# Reading a minibinder interface with a UPF0311 protein

The target is the UPF0311 protein AMJ64_04090 from Pseudomonadota. Its site lies mostly on strands, with adjoining loops and a short helical stretch.

Target sequence: MPELKSNYIGELRIEVTGSYLLGDAPLGRRRLDRLDRGRFKGPKVAAEIVTGGMDLLLGGSDGALRPDVRLILKLDDGETLLIQYRGVRHGPPEVMQRIAKGESVPPDAYYLRTALVFETASKQYDWMNRIVGVGVGRREPGAAVYEVFEVL

Starting 64-residue minibinder: MTEREREKQEFIARINRMIDAGDLVVNNAADALDLLRDQYGKTLSPAELKRLQARLMRAQEARR

All structures and binding outcomes here are computed predictions, and none comes from an assay. Each design is compared with the parent sequence, meaning the best one so far. Mutations are always in the binder.

## 1. V25F/D31N

The starting binder has no reliable pose, so the contacts of loop residue V25 and of D31 in helix 2 are unknown. With V25F/D31N, it is predicted to bind less strongly. The variant cannot be placed either, leaving the loss unexplained.

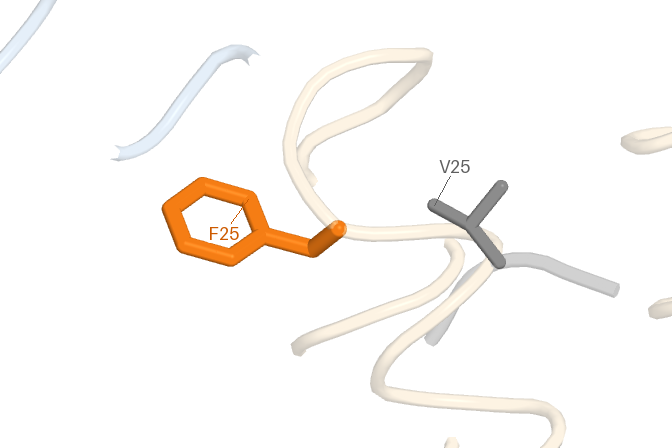
V25F, with the old side chain gray and the new one orange; target residues, blue in close-ups, are too distant to appear. Throughout, dashed lines are the polar contacts of just the one model drawn; the text goes by what most predictions agree on, which may be fewer bonds.

## 2. R14T

R14T shortens a helix 1 residue, still without assignable contacts, and removes its charge. The predicted change in binding is essentially none. T14 makes no consistent contact with the target, and the parent sequence stays.

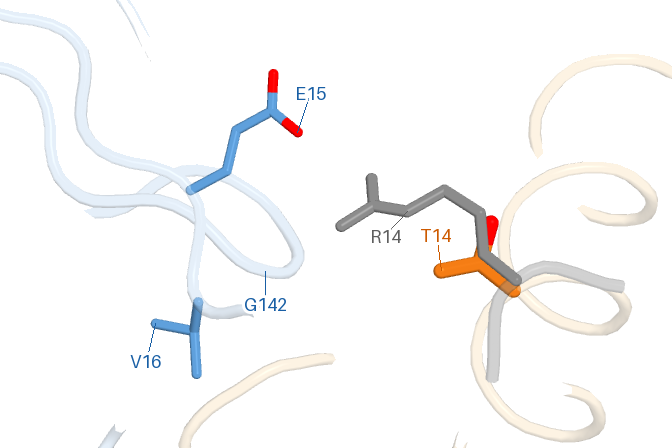
R14T beside target E15, V16 and G142.

## 3. D38E

D38E lengthens an acid in helix 2 whose partners are likewise unknown. The prediction places it above the parent sequence, and it is carried forward. E38 forms salt bridges with target R31 and R89, probably because the extra methylene brings its carboxylate within reach.

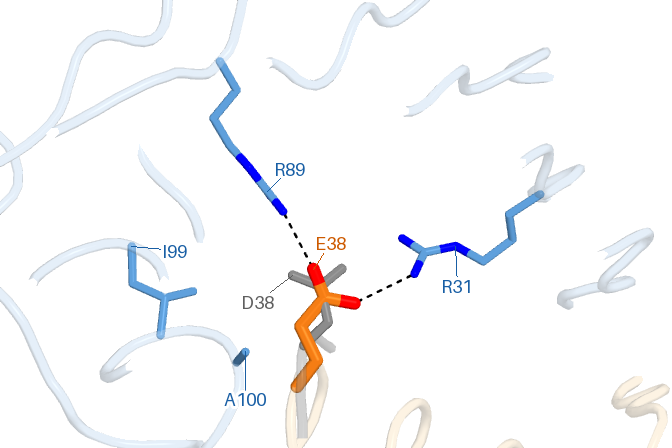
D38E with target R31, R89, I99 and A100.

## 4. L24N

Loop residue L24 rests against target G18 and S19. The binder is modified through L24N, and its predicted affinity falls. The pose becomes uncertain, suggesting that a polar amide cannot replace leucine's nonpolar packing.

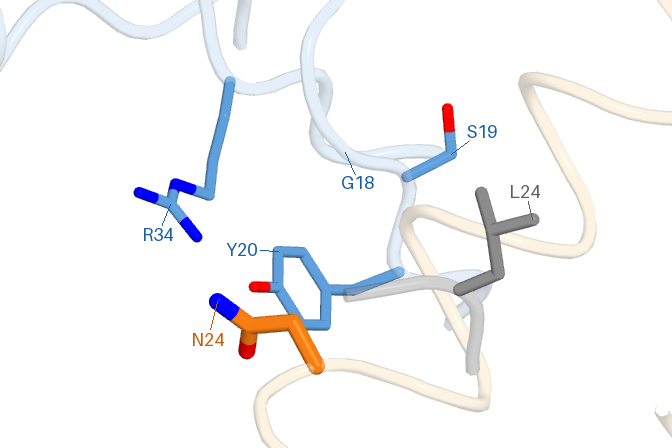
L24N overlaid on the parent pose, near target G18 and S19.

## 5. L35P

L35, in helix 2, lies against target S19, L21 and R31. Compared with the parent sequence, the L35P variant is predicted to bind far worse. No dependable pose remains. Proline lacks a backbone NH and likely distorts the helix, besides removing leucine's contacts.

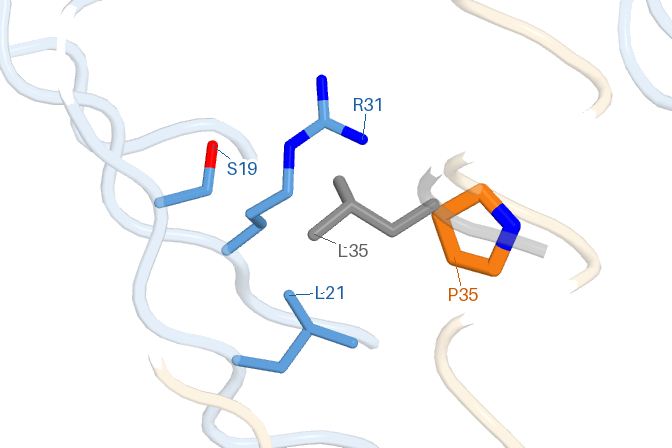
L35P overlaid on the parent pose, with target S19, L21 and R31.

## 6. Q39A

Q39, in helix 2, hydrogen-bonds to target R139 and, backbone to backbone, to G142. With Q39A, the binder is expected to bind less strongly. Its placement becomes unclear, plausibly because alanine has no polar group to offer R139.

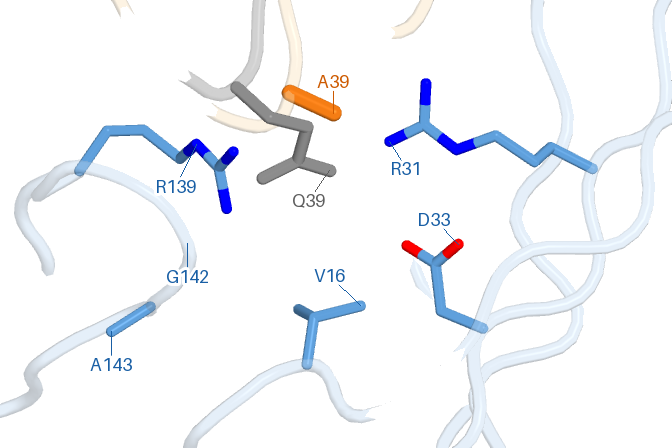
Q39A among target R31, D33, R139 and G142.

## 7. Q39E

Q39E turns the same amide, the partner of target R139, into an acid of similar size. The predicted change in binding is an increase, and the mutation is kept.

E39 forms salt bridges with target R31 and R139. Binder E38 gives up R31 and settles against target I99 and A100, while binder L35 leaves S19 and L21. A negative charge appears to suit these arginines better than either an amide or a methyl group.

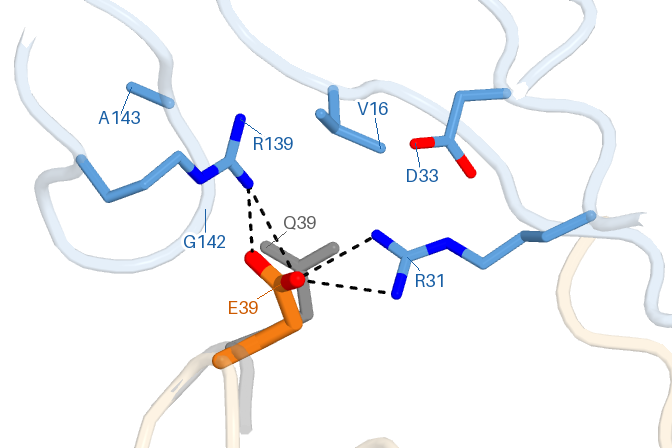
Q39E among target R31, D33, R139 and G142.

## 8. D31K

D31K reverses the charge of a helix 2 residue that forms a salt bridge with target R29. Modelled binding places it far below the parent sequence. The binder has no clear pose, likely because attraction to R29 becomes repulsion.

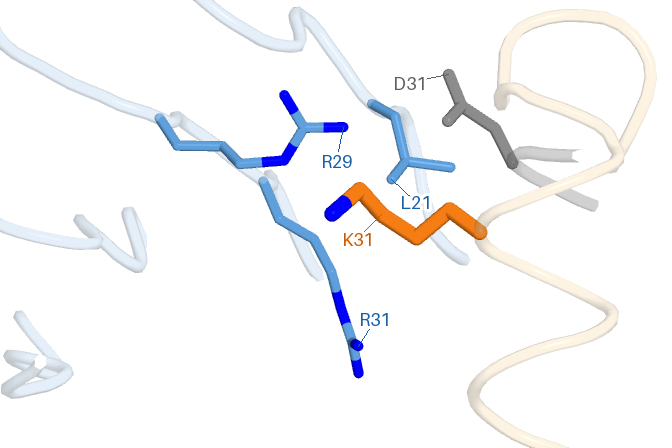
D31K overlaid on the parent pose, with target L21, R29 and R31.

## 9. N27L

Loop residue N27 only grazes target L21, L22 and G23. Through N27L it becomes hydrophobic, and predicted affinity falls sharply. No reliable pose survives. Such light contacts do not explain the loss; asparagine may instead support the loop's shape.

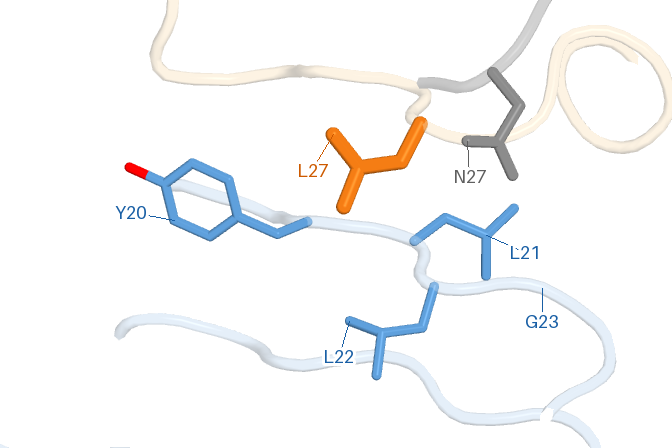
N27L beside target Y20, L21, L22 and G23.

## 10. L24F/V25D

In the loop, L24 touches target S19, while V25 leans on Y20 and makes backbone hydrogen bonds with S19 and L21. The L24F/V25D variant's computed binding is judged far worse than the parent's.

The binder adopts a different pose, in which F24 has no lasting contact and D25 hydrogen-bonds to the backbone of target G142. Losing the strand-like pairing probably matters, but neither mutation can be blamed alone.

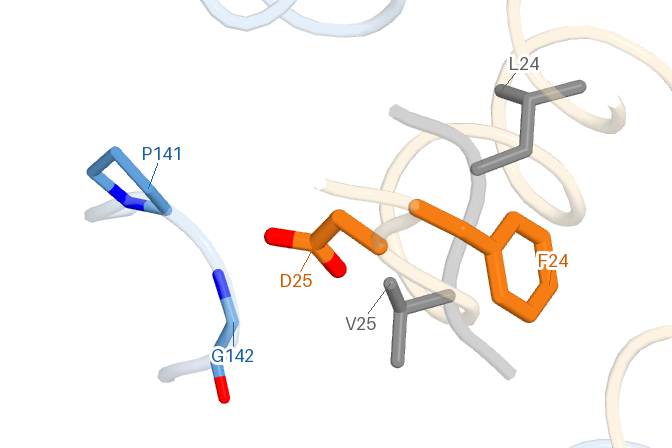
L24F/V25D near target P141 and G142, with the old binder overlaid on the new pose.

## 11. F11M/K42Q

F11, in helix 1, contacts target P141. K42, in helix 2, touches target S104 and shares a backbone hydrogen bond with G102. With F11M/K42Q, the binder is predicted to bind more strongly, and both mutations are carried forward.

Those contacts persist, and Q42 also meets target E103. The gain could come from methionine's flexibility, glutamine's fit or both.

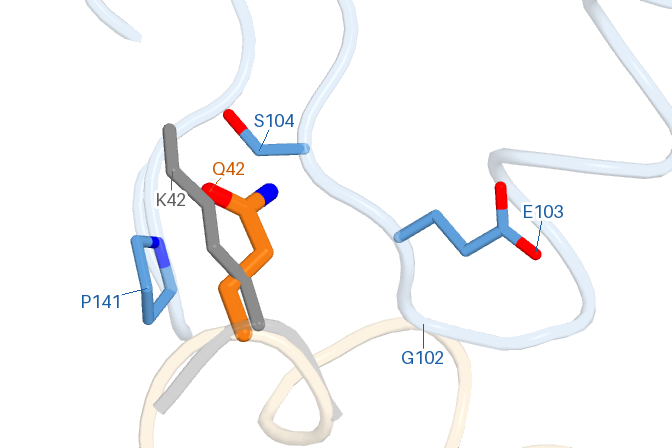
K42Q with target G102, E103, S104 and P141.

## 12. D23L

Loop residue D23 forms a salt bridge with target R34, a hydrogen bond with Y20 and a backbone hydrogen bond with S19. For D23L, the predicted change in binding is negligible, so D23 stays.

L23 keeps the backbone bond and lies against R34, and binder E39 gains packing with target R31. This packing may offset the lost polar interactions.

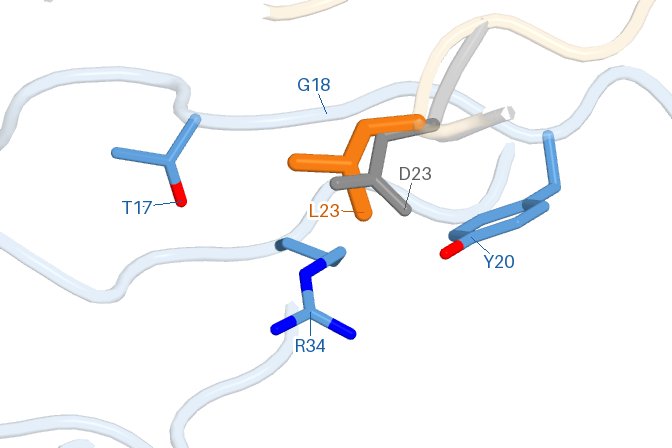
D23L with target T17, G18, Y20 and R34.

## 13. Q42S

Q42S shortens the residue that bonds to target G102 and touches E103 and S104. The prediction places it about level with the parent sequence, which is retained. S42 loses only E103, suggesting that this contact contributes little.

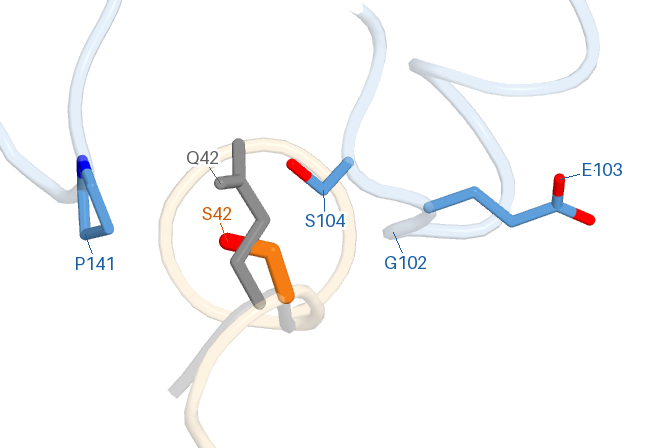
Q42S with target G102, E103, S104 and P141.

## 14. V26D/D31S

Loop residue V26 and helix residue D31 both press against target L21, and D31 also pairs with R29. The binder is modified through V26D/D31S, and its predicted affinity drops steeply. It can no longer be placed reliably. A charge beside the leucine and a lost salt bridge are both plausible causes, which this design cannot separate.

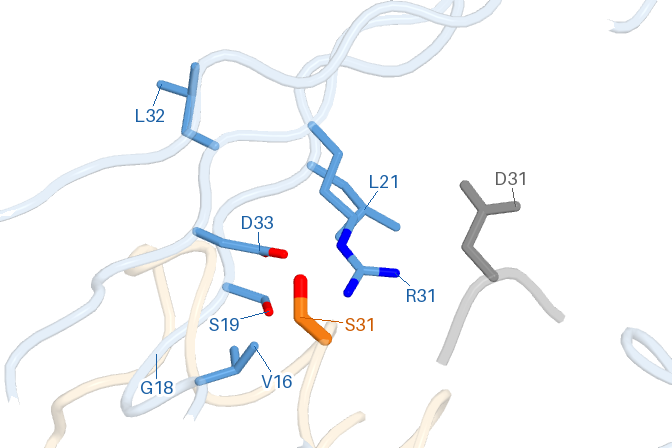
D31S overlaid on the parent pose, near target S19, L21 and R31.

## 15. T43L

T43, in helix 2, just brushes target P141. The T43L variant's computed binding is judged better than the parent's, and the mutation is kept. L43 now packs against P141, and binder E39 against target R31. The larger nonpolar side chain probably covers the proline ring more fully.

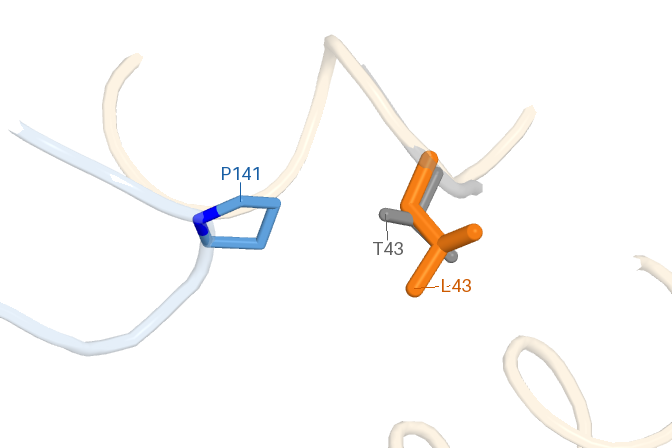
T43L beside target P141.

## 16. Y40Q/Q42F

In helix 2, Y40 rests on target P141 and G142, while Q42 bonds to G102 and touches S104. With Y40Q/Q42F, the binder is predicted to bind far less strongly.

Q40 scarcely reaches P141, and F42 lies along G102, E103 and S104 without the backbone bond. Binder E38 and E39 lose packing, although R14, N27 and L35 gain contacts. The missing tyrosine ring, the bulk at position 42 or both could be responsible.

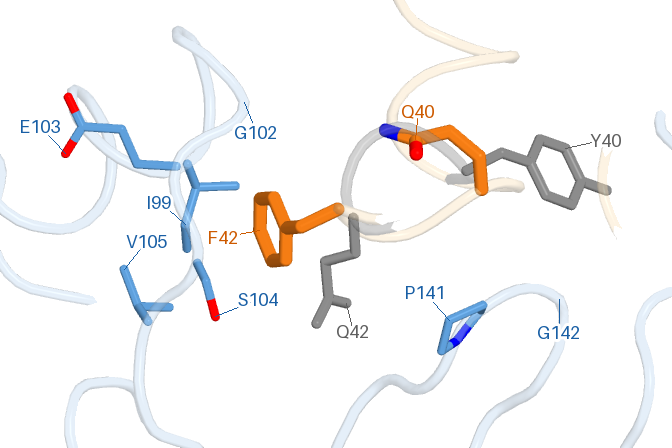
Y40Q/Q42F with target G102, E103, S104, P141 and G142.

## What this target wants

The best design is design 15, which carries F11M/D38E/Q39E/K42Q/T43L. It has a confidently modelled interface and is predicted to bind far better than the start.

Final sequence: MTEREREKQEMIARINRMIDAGDLVVNNAADALDLLREEYGQLLSPAELKRLQARLMRAQEARR

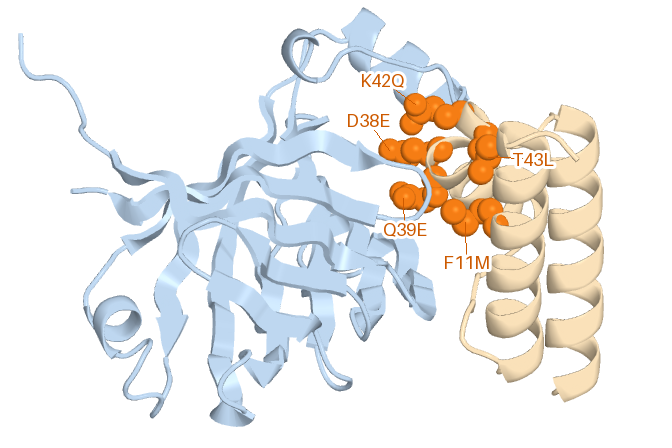
The final complex, with the target pale blue, the binder pale orange and side chains that differ from the start as orange spheres.

The predictions favor acids along binder helix 2 facing the target's arginines: D31 at R29, E38 at R89, and E39 at R31 and R139. They also favor nonpolar surface around target P141, supplied by binder M11, Y40 and L43, although only position 43 is tested alone.

The binder loop pairs its backbone with target S19 and L21, and hydrophobic L24, V25 and V26 appear to suit that strand. Binder positions 23 and 42 accept leucine and serine respectively, with their backbone bonds intact.

The predictions argue against proline at binder position 35, a positive charge at 31, alanine at 39, asparagine at 24 and leucine in place of N27. Paired mutations also caution, less directly, against acids at 25 or 26 and against replacing Y40 while enlarging residue 42.